# A nanobody against a helical repeat protein

Target, a tetratricopeptide repeat protein from Hyphomicrobiales: MMMDIVADVLLMLSSFALRTQFLEKATFYSRVGVALYPEDVRLREIYAYALLVDGKIAEAKDALESITSNSRNVAFLRMKILLQLSPPSGERQNAIKIYLRKEYV

Starting nanobody: QVQLQESGGGLVQAGGSLRLSCAASGSLADFDFTDWDRQAPGKQRELVATILDDDETVYADSVKGRFTISRDNAKNTVYLQMNSLKPEDTAVYYCNANKDKLFPPDYDYWGQGTQVTVSS

This is the structural model for those sequences.
């Protein structure tokens, strides 16, 4: 959509910053994206991911809780948070299974 | 670019064992997951087992206790030891390696599959 160009640019900048390990920029671009486009699930997902990669696990969990969709990205984020916070457990095993069974979109 | 090649399939009687191999052209240690999936005729592809980069393993309930996934990083090979085989284990078995990054997402790498047939 033409009306989503700024959101698309913020998503691309966040992704590029993550790939190049500029974590402060990744969280900044994605946080601005969420503030400007609160209904854009993609920006919420990359913001949660940027926080997770930056080691801000509690903030990443909070950002993830606001996302109502059950996308593969959300399943990935839930799994990675559990891998960071939990020893091997039934809950952790189930999160891995859920992620691995999600279809690509 | 990694290429995966499955081997070790064949015909076996119920109660028997097979060991599948998945050889990679590159380092498997760089992937978040290496999986064995299977697809029986007329069925959807299903996860059988996975091994994570920290060697944690996950199994489908239907194979837990009978199948064991393992990795040999020196040989860039992942194995599936299948014991106590049943006719319902008959399928094409596929190896998959996955290095997921959310943005942009990486694609899975798949092998061509190896046929396992378990007779009564």
């Amino acid at each position: 959509m033409m009306m989503d160009i700024v959101a698309d640019v913020l998503l691309m900048l966040s992704s590029f910053a993550l790939r190049t390990q500029f974590l402060e920029k990744a969280t900044f671009y994605s946080r601005v994206g969420v503030a400007l486009y609160p209904e854009d699930v993609r920006l919420r997902e990359i913001y949660a991911y940027a926080l997770l990669v930056d080691g801000k696990i509690a903030e990443a969990k909070d950002a993830l809780e606001s996302i109502t969709s059950n996308s593969r990205n959300v399943a990935f984020l839930r799994m990675k948070i559990l891998l960071q916070l939990s020893p091997p457990s039934g809950e952790r095993q189930n999160a891995i299974k859920i992620y691995l069974r999600k279809e690509y979109v | 670019q990694v290429q995966l090649q499955e081997s070790g399939g064949g015909l076996v009687q119920a109660g028997g064992s097979l060991r599948l191999s998945c050889a990679a052209s590159g380092s498997l240690a760089d992937f978040d997951f290496t999986d064995w999936d299977r697809q029986a005729p007329g069925k959807q592809r299903e996860l059988v087992a996975t091994i994570l980069d920290d060697d944690e393993t996950v199994y489908a309930d239907s194979v837990k206790g009978r199948f064991t996934i393992s990795r040999d990083n020196a040989k860039n090979t992942v194995y599936l030891q299948m014991n106590s085989l049943k006719p319902e284990d008959t399928a094409v078995y596929y190896c998959n390696a996955n290095k997921d990054k959310l943005f942009p997402p990486d694609y899975d790498y798949w092998g061509q599959g190896t046929q396992v047939t378990v007779s009564s």

Residues are numbered sequentially along each chain, without an antibody numbering scheme. All structures and binding effects here come from computation, and none has been measured.

The site is helical. At the start, the binder's CDR3 lays L102 and F103 against a surface that includes target E45, I46 and Y49, while binder F33 in CDR1 rests on target M79, Y99 and L100. CDR2 runs along target R92, Q93, I96 and K97. Each trial is compared with the reference, the best design so far, which is initially the starting nanobody.

## The surface around target F76

Trial 1 is D100H, in CDR3, and the verdict is a predicted improvement. The aspartate lies against target F76 and Y99 and hydrogen-bonds to Y99. Histidine keeps all of that, leans on target R72, and adds hydrogen bonds to R72 and target N73. A flat ring with polar nitrogens plausibly suits this mixture of aromatic and polar neighbors. The pose also shifts, costing binder D61 its salt bridge to target K97, so the effect may not be purely local. D100H enters the reference.

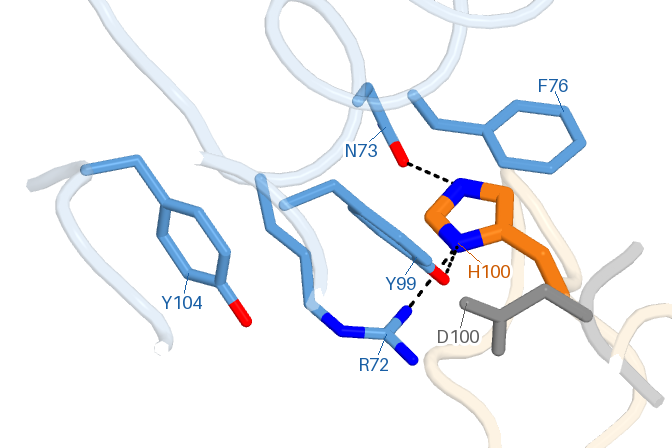
D100H beside target R72, N73, F76 and Y99, with the old side chain gray, the new one orange and target residues blue. Throughout, dashed lines are the polar contacts of just the one model drawn; the discussion ignores those that don't recur across predictions.

In trial 2, placing D32N in the reference shifts predicted binding unfavorably. This CDR1 position touches target F76 as either aspartate or asparagine. Elsewhere, binder H100 loses its hydrogen bond to target R72, binder E56 leaves target I96, and binder F103 leaves target R42. Those losses may matter, but the local contact does not explain the result. D32 stays.

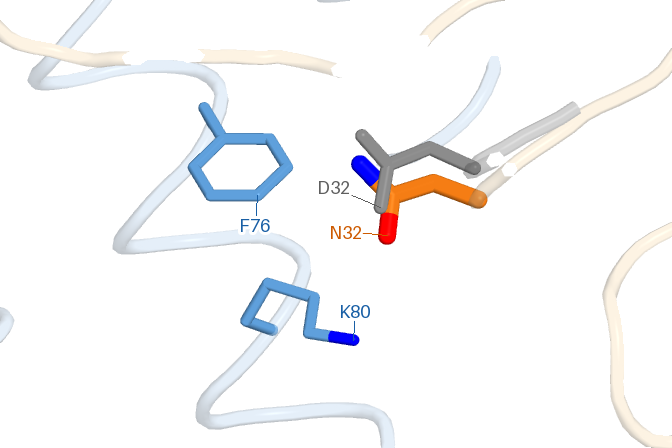
D32N with target F76 and K80.

If you make D32L instead, in trial 3, predicted binding stays about where it is. Leucine trades target F76 for L83. The same contacts go as with asparagine, but binder F33 now reaches target M79 and I96, which may compensate. Since leucine is tolerated, a negative charge does not appear essential here. The reference keeps D32.

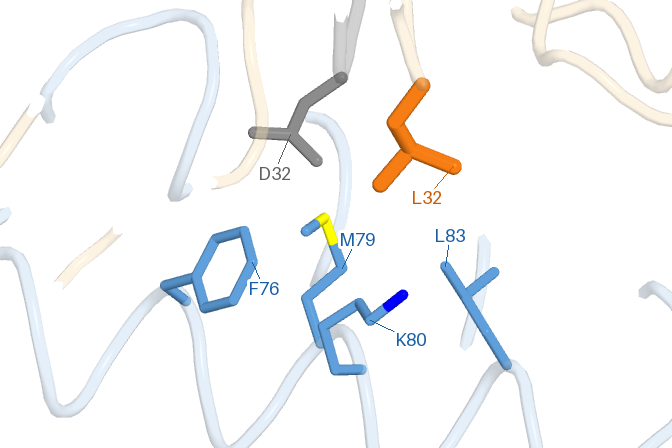
D32L among target F76, M79, K80 and L83.

## The charged flanks at target R92 and R72

Honestly, the E56K mutant of trial 4 looks like a step backward in the model. This CDR2 glutamate forms a salt bridge with target R92, hydrogen-bonds to target Q93 and touches target I96. Lysine gives these up and lies against R92, bringing positive charges together. Turning attraction into repulsion is the likely cost, and E56 is retained.

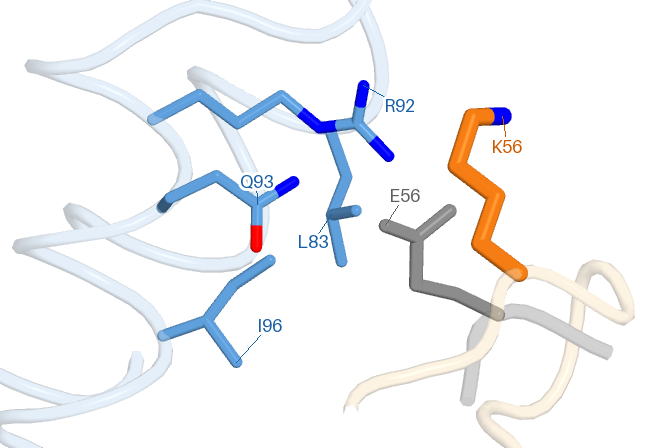
E56K near target L83, R92, Q93 and I96.

The thing to know about trial 5, E56R+F103H+D106I, is that it greatly weakens the predicted interaction. The model cannot place this binder with confidence, so there are no new contacts to read. In the reference, binder E56 pairs with target R92, and binder D106 in CDR3 pairs with target R72. Binder F103 touches target L11 and R42, with its backbone bonded to target S15. Removing both acids while changing that ring could well unsettle the interface, but this trial cannot apportion blame. None of the edits is kept.

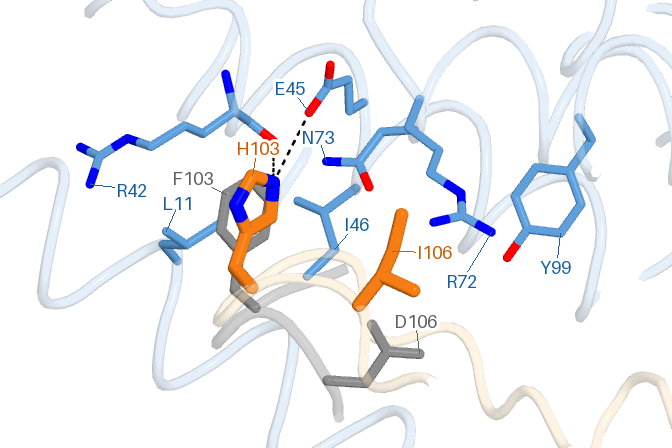
F103H and D106I with target L11, R42, E45, I46, R72, N73 and Y99.

## CDR3 beside target N73 and Y99

In trial 6, predicted engagement of the target wanes with H100L. Leucine still touches target N73 and F76, but its side chain cannot make the histidine's hydrogen bonds to target R72, N73 and Y99. The backbone bond from binder L102 to N73 goes too. Nonpolar bulk alone seems insufficient here, and H100 stays.

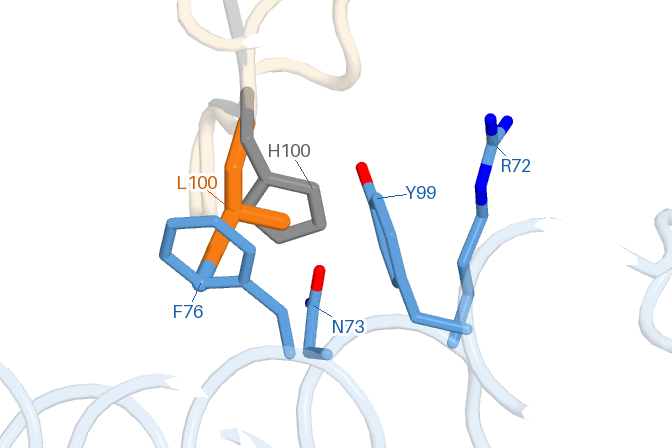
H100L with target R72, N73, F76 and Y99.

The summary for H100Y, trial 7, is a predicted setback. Tyrosine lies against target Y49, N73, F76 and L77, without the histidine's hydrogen bonds or its contact with target R72 and Y99. The pose shifts, and binder L102 comes away from target E45 and N73. The larger ring probably cannot sit where histidine does, so aromatic character is not enough either. The edit is dropped.

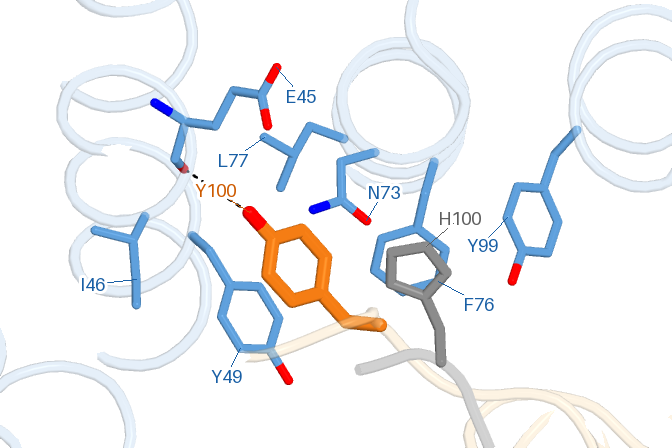
H100Y among target E45, I46, Y49, N73, F76, L77 and Y99.

Placed in the reference in trial 8, H100E moves predicted binding in the unfavorable direction. Glutamate keeps contact with target F76 and forms a salt bridge with target K80, but abandons target R72, N73 and Y99. The new charge pair apparently does not repay the lost network, so the histidine remains.

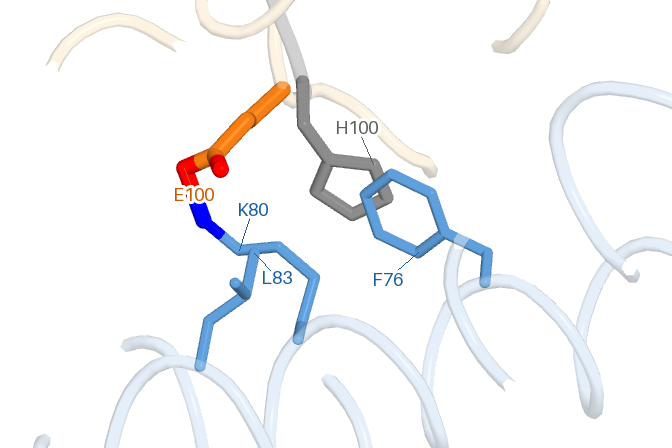
H100E near target F76, K80 and L83, with the old binder laid onto the new pose.

If you make N98M near the start of CDR3, as in trial 9, predicted binding goes up sharply. The asparagine hydrogen-bonds to target R72, whereas methionine settles against target Y99. A flexible, sulfur-containing side chain is a good partner for an aromatic ring, and R72 still has binder H100 and D106 to pair with, which may make the trade cheap. Binder F33 also regains target M79, and the backbone of binder T57 bonds to target Q93. N98M joins D100H in the reference.

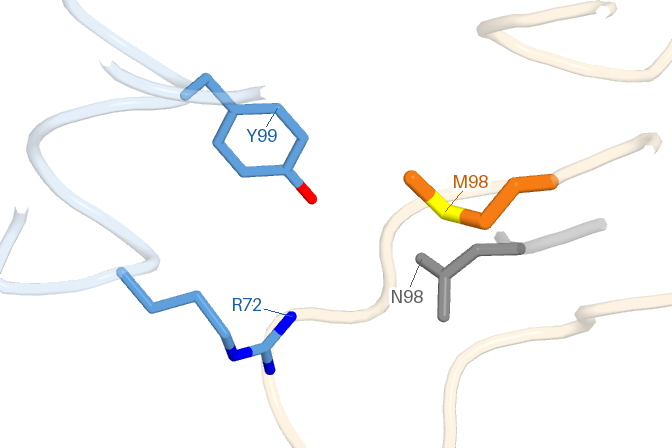
N98M with target R72 and Y99.

## The CDR3 tip and its return strand

In trial 10, K101R frankly looks like a step backward in the prediction. With lysine here, the binder's backbone hydrogen-bonds to target R72. With arginine that bond is absent, and the side chain's positive charge sits near target R19. Either change could explain the decline, and the edit is set aside.

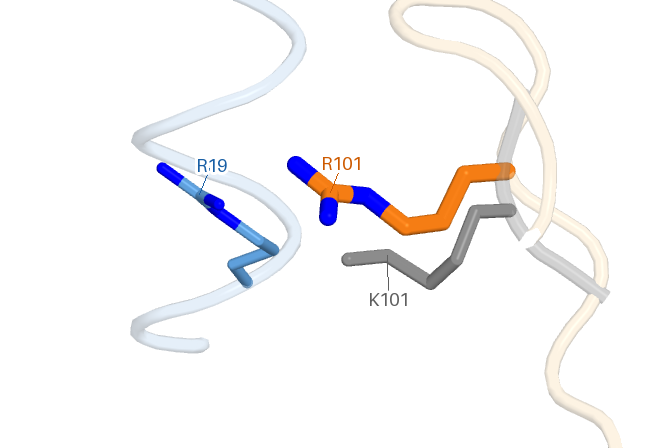
K101R near target R19.

What matters about D106I, in trial 11, is that it severely weakens the predicted interaction. The aspartate's salt bridge to target R72 disappears, and isoleucine only grazes R72 and target Y99. Binder H100 and the backbone of binder K101 lose their hydrogen bonds to R72 as well, suggesting that the acid holds this arginine in place for the rest of the loop. This edit may also have contributed to the result of trial 5. D106 stays.

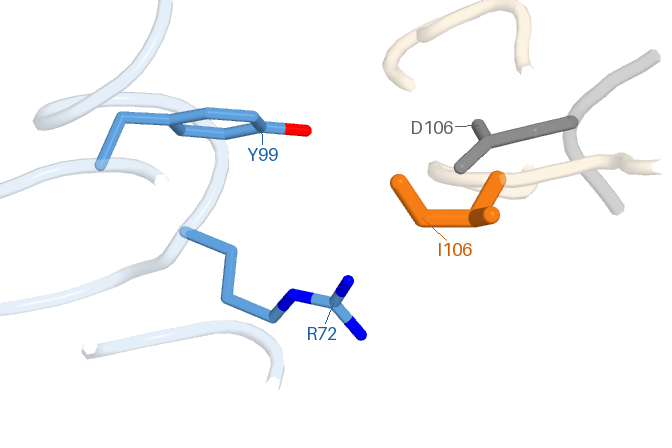
D106I with target R72 and Y99.

Predicted engagement intensifies with the K101R+F103Y+P104L variant of trial 12. Binder F103 touches only target L11 in the reference, while tyrosine keeps L11, reaches target R42 and hydrogen-bonds to target E45. Binder P104 merely brushes target R72, while leucine rests on target S15. Binder R101 again sits near the like charge of target R19, and over in CDR2, binder D54 picks up a salt bridge to target R92.

Because K101R alone is unfavorable, the gain probably comes from the other edits or from the combination, but neither F103Y nor P104L is tested singly. All three enter the reference.

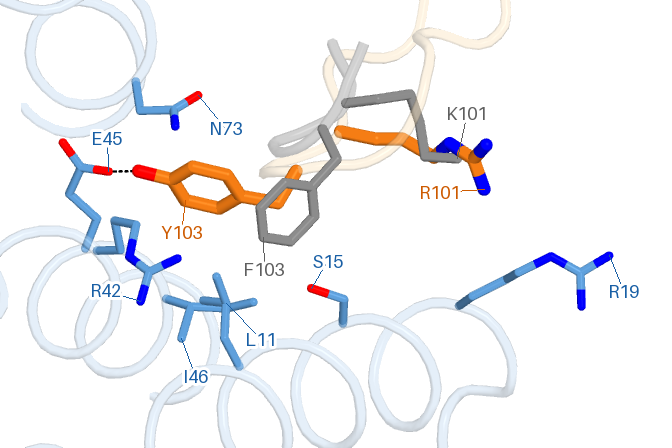
F103Y and K101R with target L11, S15, R19, R42, E45, I46 and N73.

For L102R, trial 13, the summary is a large predicted setback. This CDR3 leucine nestles against target E45, Y49 and N73. Arginine touches target I46, Y49 and N73 but forms no salt bridge with E45, so its charge probably enters the interface without a partner. The salt bridge between binder D54 and target R92 is also lost. L102 is retained.

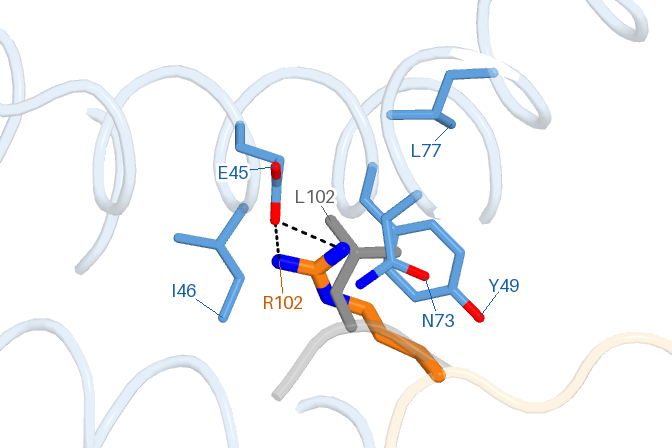
L102R among target E45, I46, Y49, N73 and L77.

L102Y, placed in the reference in trial 14, shifts predicted binding unfavorably, though less than arginine does. Tyrosine keeps target Y49 and N73, leaves E45 and extends to F76 and L77. Binder D54 again loses target R92, along with L83. Both replacements are longer than leucine, so the position may prefer a compact nonpolar group that lets the rest of the binder stay seated. The leucine stays.

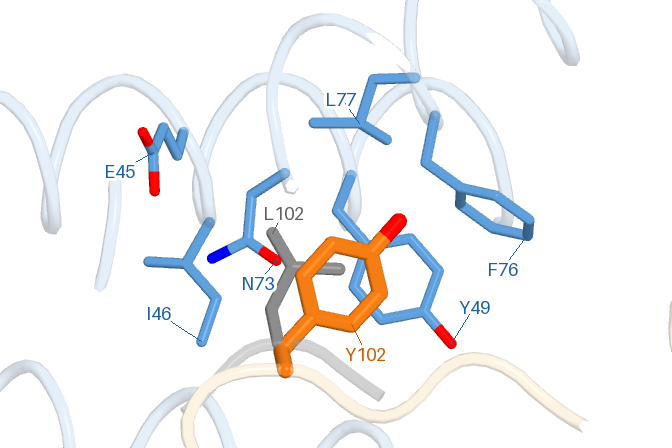
L102Y among target E45, I46, Y49, N73, F76 and L77.

## The ring contacts around target Y99

If you make F33A in CDR1, which is trial 15, predicted binding falls steeply. The phenylalanine covers target M79, Y99 and L100, and alanine keeps no consistent contact with the target. Binder H100 also loses both its hydrogen bond and its packing with Y99. The ring therefore seems to fill a hydrophobic patch and to support the neighboring CDR3 contacts. F33 is kept.

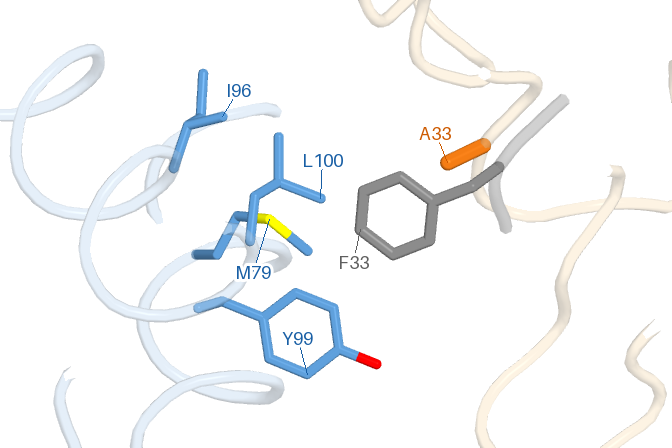
F33A with target M79, I96, Y99 and L100.

To be honest, H100N in trial 16 looks like a step backward in the computed complex. Asparagine touches target F76 and hydrogen-bonds to target Y99, much as the starting aspartate does, but misses target R72 and N73. Of the side chains tried here, only histidine bonds to R72, N73 and Y99 together, which is the likely reason it is preferred. H100 remains.

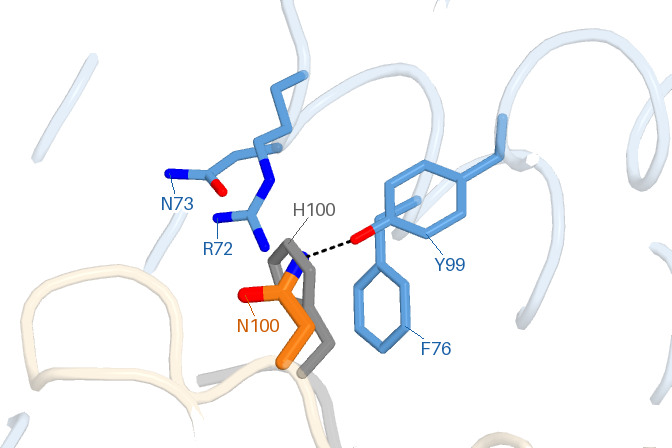
H100N with target R72, N73, F76 and Y99.

## The assembled interface

The best design is the one from trial 12, carrying N98M+D100H+K101R+F103Y+P104L. It is predicted to bind far better than the starting nanobody, and its interface is modelled with confidence.

Final nanobody: QVQLQESGGGLVQAGGSLRLSCAASGSLADFDFTDWDRQAPGKQRELVATILDDDETVYADSVKGRFTISRDNAKNTVYLQMNSLKPEDTAVYYCNAMKHRLYLPDYDYWGQGTQVTVSS

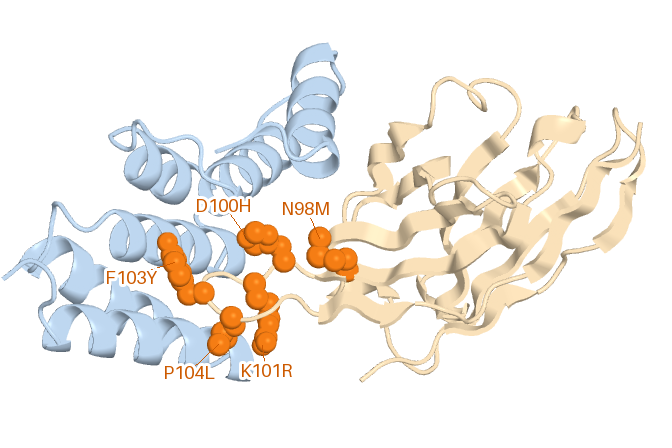
The whole final complex, with the target pale blue, the binder pale orange and the side chains that differ from the start as orange spheres.

The predictions favor a binder that surrounds target Y99 with well-fitted side chains: a large hydrophobic ring at binder position 33, methionine at 98, and histidine at 100 to link Y99 with target R72 and N73. They favor acids facing the flanking arginines, with binder D106 against target R72 and binder E56, joined by D54, against target R92. At the CDR3 tip they favor a compact leucine at 102 against target Y49. Tyrosine at 103 and leucine at 104 are supported only as part of a combination, and the accompanying arginine at 101 has no demonstrated benefit. Binder position 32 accepts aspartate or leucine more readily than asparagine.

The predictions argue against removing the acid at 106, putting positive charge at 56, cutting back the ring at 33, or placing arginine or tyrosine at 102. They also disfavor every tested replacement for the histidine at 100, even one that gains a salt bridge.